The target is a DUF6916 domain-containing protein from the Rhizobium/Agrobacterium group.

Target sequence: MIGLILDAAKFTPYIGDDFTLTAQETVINAVLAKVVEYPASTAPGAARTAFSLFLCVQHNAFPDIQSGDYAIEHRSLDKIGLAYIERILSPQPDVIRLEVAFN

Starting nanobody (VHH), numbered sequentially along the chain, as is the target: QVQLQESGGGLVQPGGSLRLSCAASGFPFSEKWMYWVRQAPEKGLEWVSTINLLGDYTYYKDSVKGRFTVSRDNAKNTLYLQMNSLKPEDAAQYYCATLLYVDGELITYRGQGTQVTVSS

Here is the predicted structure of the unmutated complex.
């Protein structure tokens, strides 16, 4: 089960690192900004604590990024198949903020 | 200390070519996506090109596609921009850049720039 391989601790060492997001022909640079765990939102008996990755993208380089399914890659991690990435409100006008939830 | 130093700018005639270089130090260059941006008077900062870690994915602003080629040499910590068929509208200060996430903010770190002037 892929969920047993992907927990928050797997990503924490790479906060600040470049990640590659891929959807069909679109390839995007995103920086991992934050990893947040949600123990209170985790189902009893779940194999892992629910968590989110928060990623940031330079608006000027990728202005048309949309919520959707992306493959997620980092040089030191196994490729994550398609995960739903949501574009969320950003407090910085030149930054696009993305969230990837793992329940 | 992060340092980026651009060079290779100059004066060329329309249709001419230039090769820009960007020497990088103070960060793991081979682990960062790199960008070329430019600034002409009264136009603000404009994205030109993007290259991934290995250089196997390159992206260009439409107006330069087919004329400009971005590349990198990770062994030399150096980024390049080959500019062919230069037009007057390409005249600008050119900067190489990378993105750093520091204390909750995404910061574009760039060098001093190198000037490209295109005139007949």
């Amino acid at each position: 089960m892929i969920g047993l391989i992907l927990d928050a601790a797997k990503f924490t060492p790479y906060i600040g690192d470049d990640f590659t997001l891929t959807a069909q022909e679109t390839v995007i640079n995103a920086v991992l900004a934050k990893v947040v765990e949600y123990p209170a939102s985790t189902a009893p008996g779940a194999a892992r604590t629910a968590f989110s990755l928060f990623l940031c993208v330079q608006h000027n380089a990728f202005p048309d990024i949309q919520s959707g399914d992306y493959a997620i890659e980092h040089r030191s991690l196994d490729k994550i198949g398609l995960a739903y990435i949501e574009r969320i409100l950003s407090p910085q006008p030149d930054v696009i903020r993305l969230e990837v939830a793992f329940n | 200390q992060v340092q980026l130093q651009e060079s290779g700018g100059g004066l060329v005639q329309p249709g001419g070519s230039l090769r820009l270089s960007c020497a990088a130090s103070g960060f793991p260059f081979s682990e960062k996506w790199m960008y070329w941006v430019r600034q002409a008077p009264e136009k603000g900062l404009e994205w030109v090109s993007t290259i991934n870690l290995l250089g196997d994915y390159t992206y260009y602003k439409d107006s330069v596609k087919g004329r400009f080629t971005v590349s990198r040499d990770n062994a030399k910590n150096t980024l390049y921009l080959q500019m062919n068929s230069l037009k007057p509208e390409d005249a600008a200060q050119y900067y190489c850049a990378t993105l750093l996430y520091v204390d909750g903010e995404l910061i574009t770190y760039r060098g001093q720039g190198t000037q490209v002037t295109v005139s007949s």

Every structure and every effect on binding described here was predicted by computation, not measured.

The first step, Leu99Arg in the binder's CDR3, was strongly disfavored by the calculation. Leu99 had rested against target Val31, and with arginine there the nanobody could not be placed reliably. A long, charged side chain probably suited this nonpolar contact poorly. The starting design remained the baseline, the best design so far and the one on which the next swap was made.

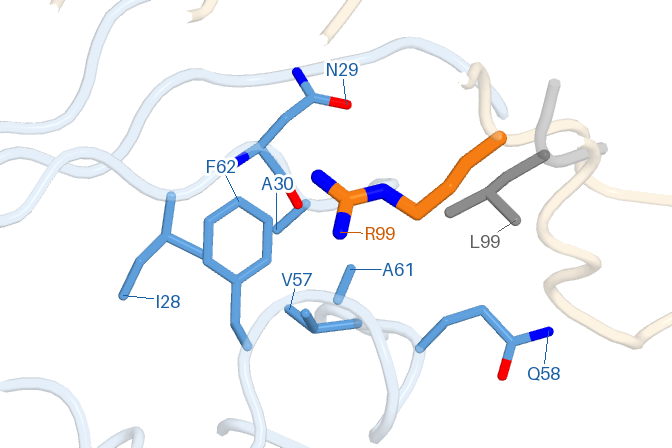
Leu99Arg near target Asn29, Gln58 and Phe62, with the old side chain in gray, the new one in orange and target residues in blue. These views use one predicted model apiece and draw its polar contacts as dashes; some don't hold up in repeat predictions, and the text doesn't count them.

Leu53Ile, in CDR2, was inferior by the score and was dropped. Leu53 had only grazed target Asp18, yet its isomer left the binding arrangement uncertain. Isoleucine branches closer to the backbone and may have sat less comfortably in the loop, but so faint a contact did not explain the loss.

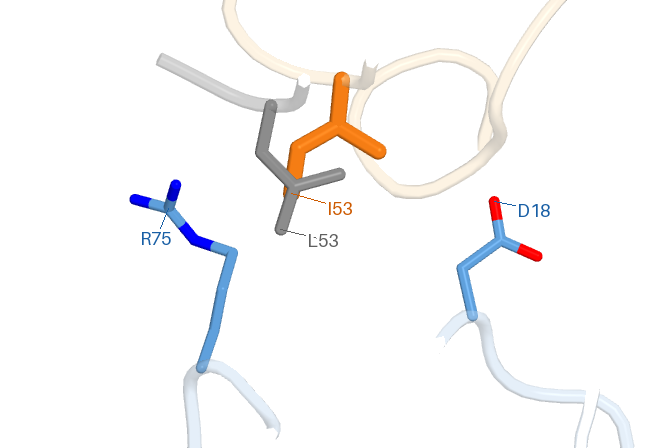
Leu53Ile beside target Asp18 and Arg75.

The triple swap Trp33Tyr/Tyr57Arg/Tyr101Phe was far inferior to the baseline by the score. In CDR1, Trp33 had lain against target Asp18, Thr20, Ile28 and Asn29, with a backbone hydrogen bond to Asp18. Binder Tyr57 had touched target Val27, and binder Tyr101 had covered target Gly16 and Ala33. No dependable complex emerged for the variant. Shrinking the broad indole ring was one plausible cost, but all three loops changed at once, so no single swap could be blamed.

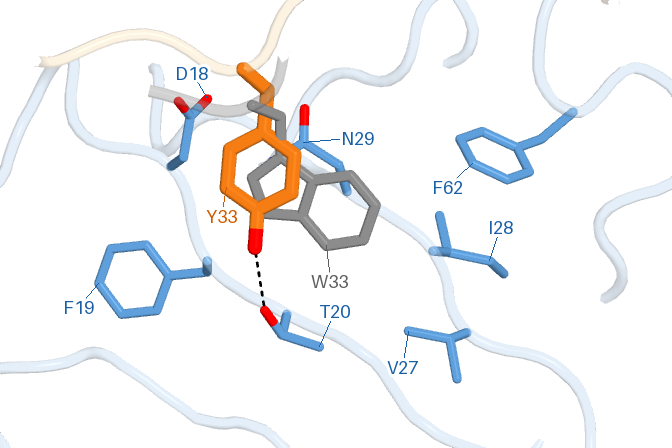
Trp33Tyr among target Asp18, Thr20, Ile28 and Asn29.

The calculation strongly disfavored Lys32Arg, in CDR1. Lys32 had leaned on target Asp18 and formed a salt bridge with it. Arginine preserved the positive charge, but the model no longer settled on a clear placement. Its wider, flatter guanidinium group may have been hard to accommodate in this particular design, since charge alone could not account for the result.

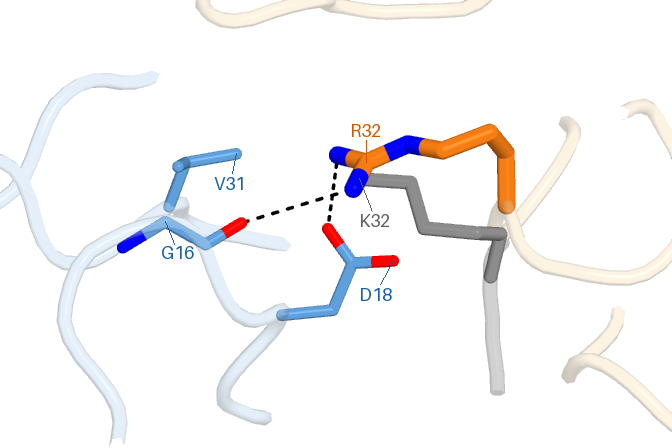
Lys32Arg with target Gly16, Asp18 and Val31.

Trp33Thr/Thr50Tyr/Leu106Tyr was also heavily disfavored, leaving the baseline unchanged. On the binder, this step removed the large ring at 33, added bulk at 50, which had made no lasting contact, and replaced the CDR3 leucine that had sat on target Val31 and Cys56. The resulting complex was too uncertain to read, and the effects of the three swaps could not be separated.

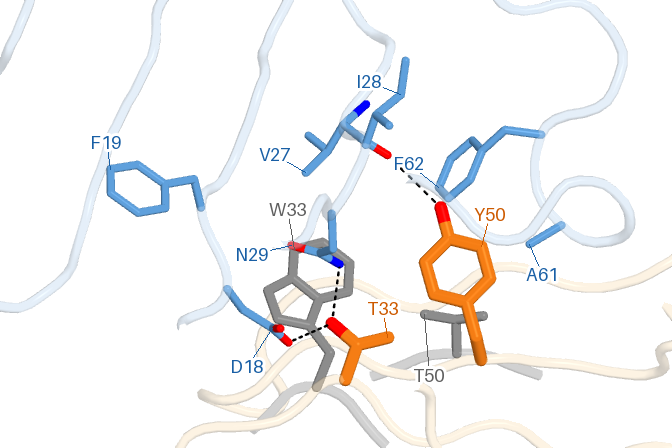
Trp33Thr and Thr50Tyr near target Asp18, Asn29, Ala61 and Phe62.

Thr108Asn, in CDR3, came out about level with the baseline and was not kept. Threonine had just brushed target Gln58, whereas asparagine lay against it and formed a hydrogen bond. Two amides pair readily, but each gives up bonds to water in doing so, which may be why the new contact brought no predicted gain in binding.

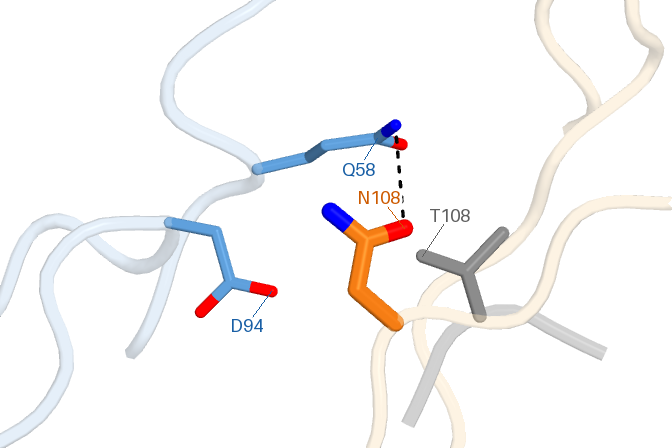
Thr108Asn beside target Gln58 and Asp94.

Leu53Trp/Leu99Tyr/Leu106Tyr was strongly favored by the calculation and became the baseline. Binder Trp53 pressed against target Asp18, which leucine had scarcely reached. At binder position 99, tyrosine traded the contact with target Val31 for one with Gln58. Binder Tyr106 retained target Val31 and Cys56, extended to Gln58 and Val95, and formed a hydrogen bond to Gln58.

Unchanged binder residues gained contacts too: Tyr35 met target Phe62, Tyr101 met target Cys56, and Tyr59 formed a hydrogen bond to the backbone of target Val27. The larger aromatic side chains probably filled the interface better, offering flat faces for packing along with polar groups suited to a partly polar surface. The credit belonged to the three swaps together.

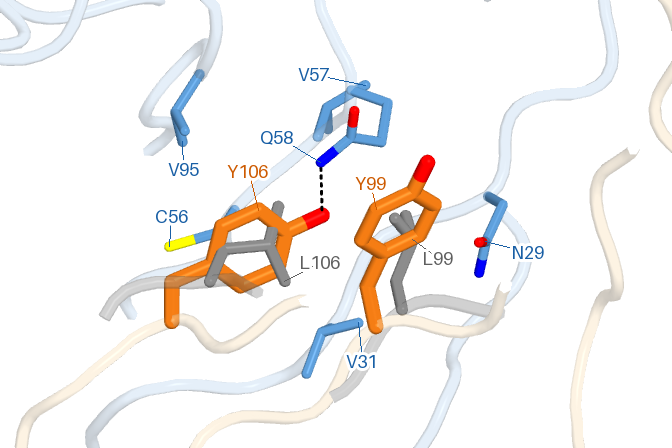
Leu106Tyr and Leu99Tyr with target Val31, Cys56, Gln58 and Val95.

Tyr57Gly, in CDR2, was superior by the score and was carried forward. Tyrosine had rested on target Val27, while glycine made no persistent contact. Binder Trp33 also lost touch with target Val27 and Ile28, and binder Tyr59 lost its hydrogen bond to the Val27 backbone. These losses did not explain the improvement. Glycine may have let the loop relax, or the ring may have been crowding its neighbors.

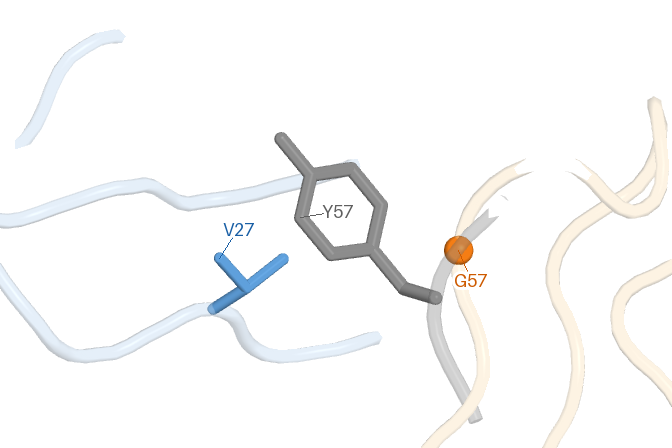
Tyr57Gly next to target Val27.

Against this new baseline, Lys32Tyr proved far inferior by the score. The swap removed the binder's charged partner for target Asp18, and no trustworthy arrangement of the two proteins was found. A neutral ring cannot form a salt bridge, which was a likely reason for the drop.

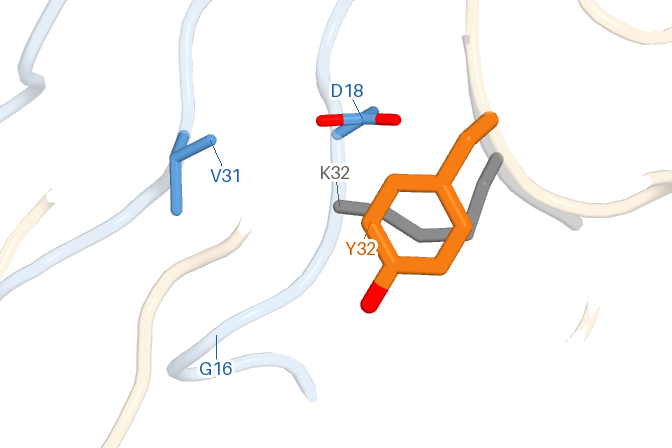
Lys32Tyr near target Gly16, Asp18 and Val31.

Lys32His, at the same binder position, was likewise strongly disfavored, so lysine stayed. Here the complex could be read: histidine only skimmed target Gly16 and Asp18, and the salt bridge was gone. Histidine is shorter than lysine and mostly uncharged at neutral pH, so the result supported a need for both reach and positive charge.

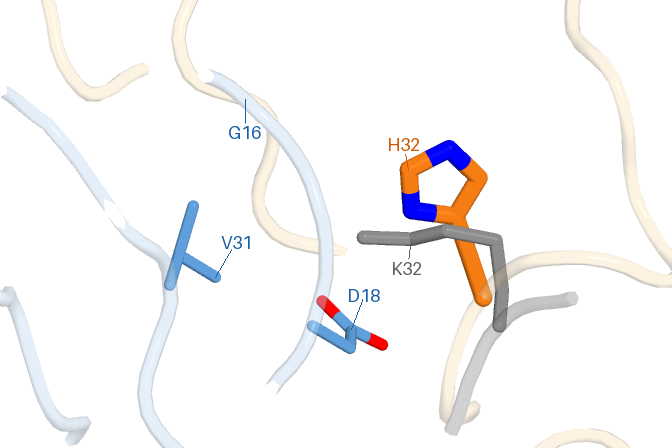
Lys32His alongside target Gly16, Asp18 and Val31.

By the score, Trp33Arg was far inferior to the baseline. Binder Trp33 had been spread across target Asp18, Thr20 and Asn29, while the arginine variant had no well-defined position on the target. A nearby aspartate was evidently not enough to make a positive side chain useful here. The site seemed to prefer a broad, rigid surface lying over the target's strands.

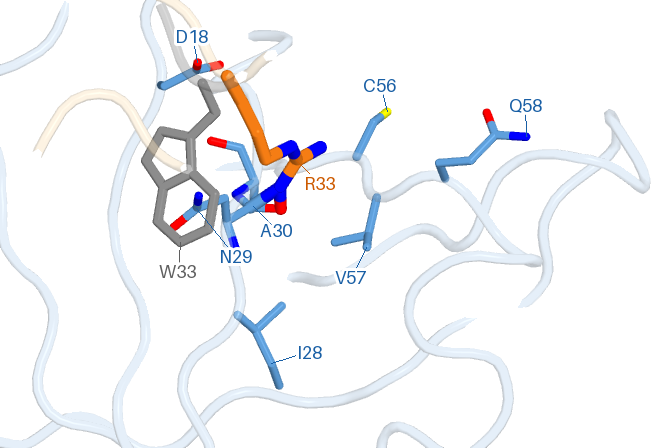
Trp33Arg with target Asp18, Ile28, Asn29 and Gln58.

The next step, Trp33Ser/Tyr35Gln/Tyr106Leu, was heavily disfavored by the calculation and was discarded. Besides the indole at 33, it removed binder Tyr35, which had formed a hydrogen bond to target Asn29 and nestled against Asn29, Gln58, Ala61 and Phe62. It also removed the tyrosine at 106 that had bonded to target Gln58. The variant could not be positioned with any certainty, plausibly because so much aromatic surface vanished together, though each swap's share was unknown.

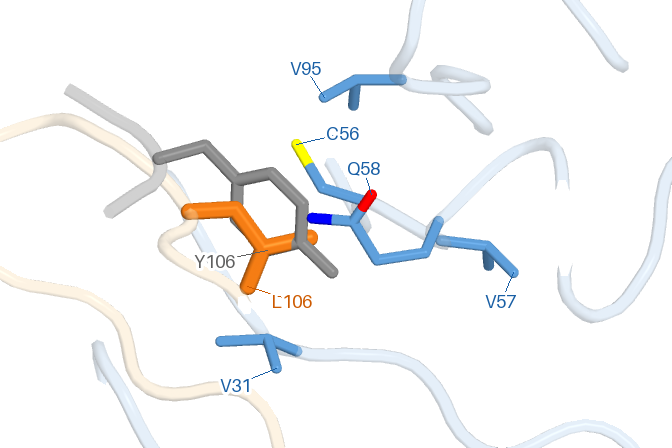
Tyr106Leu among target Val31, Cys56, Gln58 and Val95.

Lys32Arg, tried again on the current baseline, was neither favored nor disfavored, and lysine was retained. The binder's arginine kept the salt bridge to target Asp18 and made a hydrogen bond to the backbone of target Gly16, although it lacked lysine's packing against Asp18. The same swap had been very costly in the starting design. Perhaps the remodeled interface could absorb a change in shape that the original could not. The verdict on a swap thus depended on the design around it.

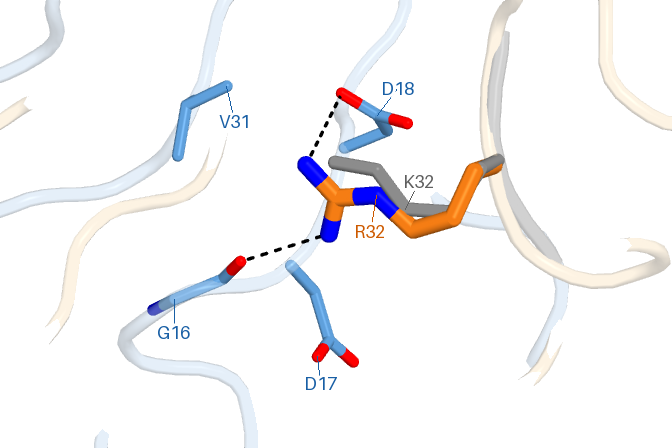
Lys32Arg beside target Gly16, Asp17 and Asp18.

Tyr99Thr/Tyr101Leu/Tyr106Leu, all within CDR3, was inferior by the score and was not adopted. Binder Thr99 still touched target Gln58, and Leu101 lay on target Gly16 and Ala33 where tyrosine had met Ala33 and Cys56. Binder Leu106 kept the packing partners of the tyrosine and added target Val57, but the hydrogen bond to target Gln58 gave way to a backbone hydrogen bond with Gln92.

Elsewhere, binder Glu105 reached target Gln92 and binder Thr108 bonded to target Gln58, while framework Trp47 lost target Asn60. Plenty of contact therefore survived in a poorer design. The smaller side chains may have fitted less snugly around Gln58, but this step alone could not show which swap was responsible.

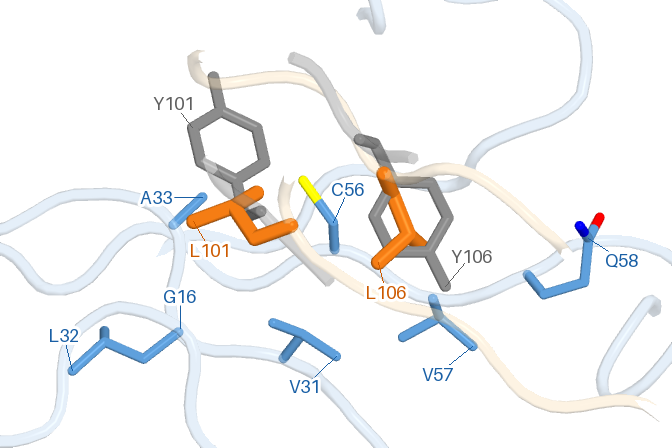
Tyr106Leu and Tyr101Leu near target Gly16, Val31, Ala33, Cys56 and Gln58.

The calculation strongly disfavored Thr50Asp/Tyr99Asn/Tyr106Glu, and the baseline stood. Binder Thr50 had been at the very edge of contact with target Ala61. Both tyrosines had lain against target Gln58, with Tyr106 also covering Val31, Cys56 and Val95. No reliable complex was obtained after the change. Carboxylates are costly to strip of water, so placing them by nonpolar target residues while removing two rings was a likely source of trouble.

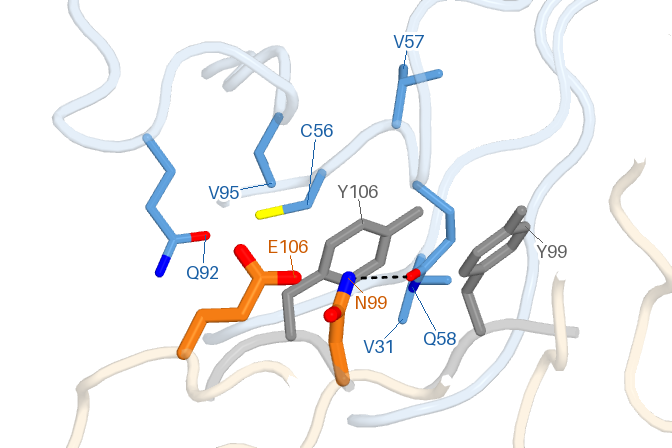
Tyr106Glu and Tyr99Asn with target Val31, Cys56, Gln58 and Val95.

Tyr101Leu on its own was favored by the calculation and joined the baseline. The binder's tyrosine had contacted target Ala33 and Cys56, whereas leucine kept Ala33 and settled against Ile15 and Gly16. A compact aliphatic side chain appeared to match this small nonpolar patch better. Because the same swap had been part of the losing CDR3 triple, that earlier loss probably came from Tyr99Thr, Tyr106Leu or the way the swaps combined.

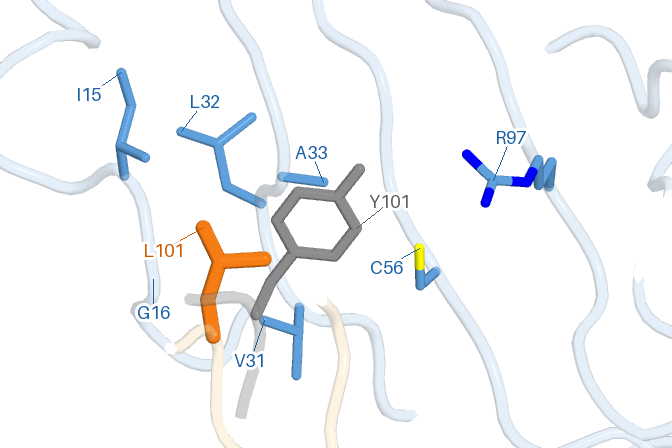
Tyr101Leu among target Ile15, Gly16, Ala33 and Cys56.

Trp33Val was inferior by the score, and tryptophan stayed. The binder's valine preserved the backbone hydrogen bond to target Asp18 and the packing against Asp18 and Asn29, but it did not reach Thr20. The effect spread to binder Tyr35, which lost its hydrogen bond to target Asn29 and its contacts with Ala61 and Phe62. This suggested that the indole both covered the target's strands and helped keep a neighboring side chain seated.

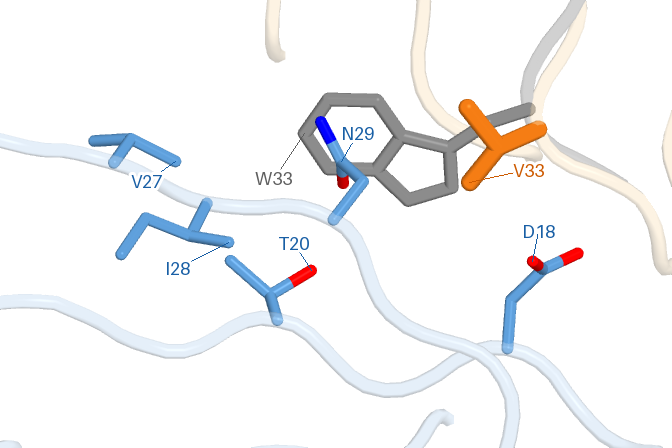
Trp33Val beside target Asp18, Thr20 and Asn29.

Glu105Leu, in CDR3, left the score essentially unchanged and was not carried forward. Neither side chain held a consistent contact with the target. Even exchanging a charge for a hydrocarbon made little difference, presumably because the position lay outside the working interface.

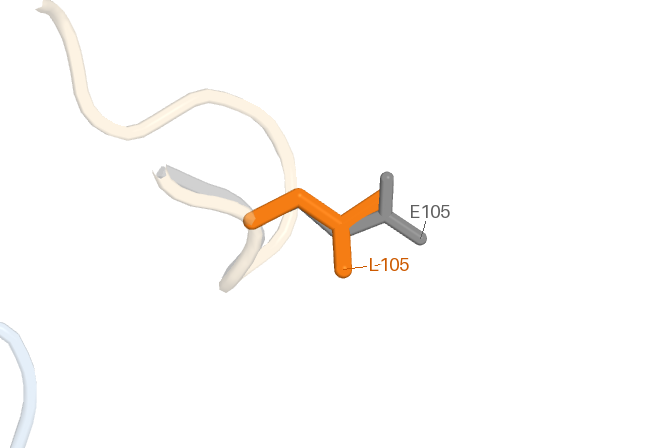
Glu105Leu, with no target residue near enough to be drawn.

The calculation was similarly indifferent to Leu54Asn, in CDR2, so leucine remained. Although it was next in the chain to binder Trp53, position 54 did not engage the target steadily with either residue, which probably explained why polar and nonpolar side chains fared alike.

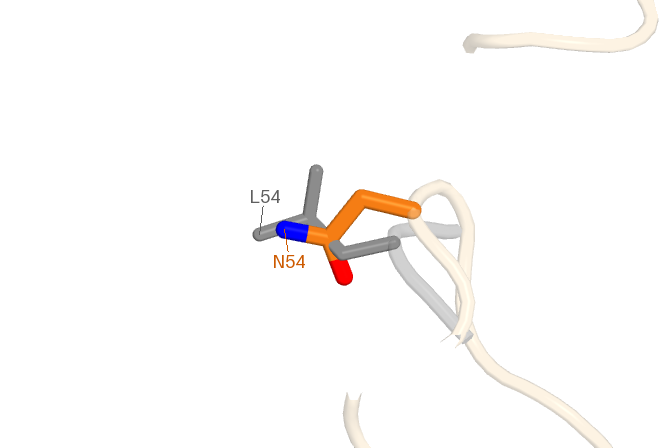
Leu54Asn, with no target residue within drawing distance.

The best design overall carried Leu53Trp/Tyr57Gly/Leu99Tyr/Tyr101Leu/Leu106Tyr. It was far superior to the start by the score, and its interface was predicted with confidence.

Final sequence: QVQLQESGGGLVQPGGSLRLSCAASGFPFSEKWMYWVRQAPEKGLEWVSTINWLGDGTYYKDSVKGRFTVSRDNAKNTLYLQMNSLKPEDAAQYYCATYLLVDGEYITYRGQGTQVTVSS

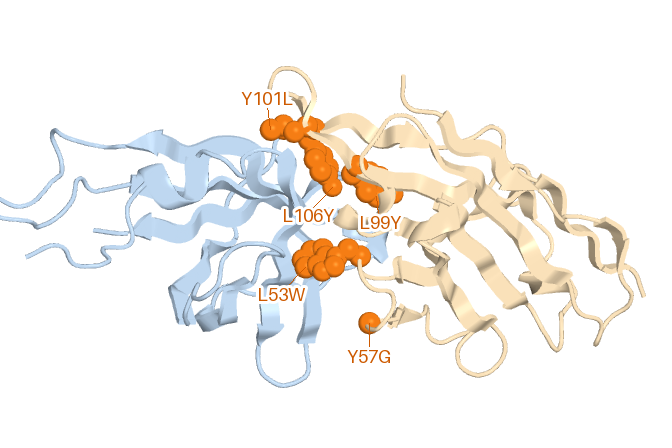
The whole final complex, with the target in pale blue, the binder in pale orange and the side chains that differ from the start as orange spheres.

Against this target, the predictions favored a CDR1 with a long, positive side chain at 32 to pair with target Asp18. Lysine served throughout, while arginine matched it only in an improved design. At binder position 33 they favored tryptophan, lying over target Asp18, Thr20 and Asn29, and every variant that replaced it fared worse. Binder Tyr35 linked target Asn29 with Ala61 and Phe62, although it was never changed alone.

In CDR3, the predictions favored leucine at 101 for the patch formed by target Ile15, Gly16 and Ala33. They also favored three aromatic binder residues that arrived as a group: Tyr99 against target Gln58, Tyr106 bonded to Gln58 and covering Val31, Cys56 and Val95, and Trp53 of CDR2, which in the final complex met target Asp18, His74 and Arg75. Glycine was preferred to tyrosine at binder position 57 despite making no steady contact. Other binder residues completed the interface without being tested: Glu31 formed a salt bridge with target Arg75, Tyr59 rested on target Val27, and framework Leu45 and Trp47 engaged target Asn60.

The predictions went against neutral rings at binder position 32, smaller or charged residues at 33, isoleucine at 53, arginine at 99, and combinations that stripped the aromatic side chains from around target Gln58, especially one that also introduced acids. The swaps tried at binder positions 54, 105 and 108 offered no predicted gain in binding, even where a new hydrogen bond appeared.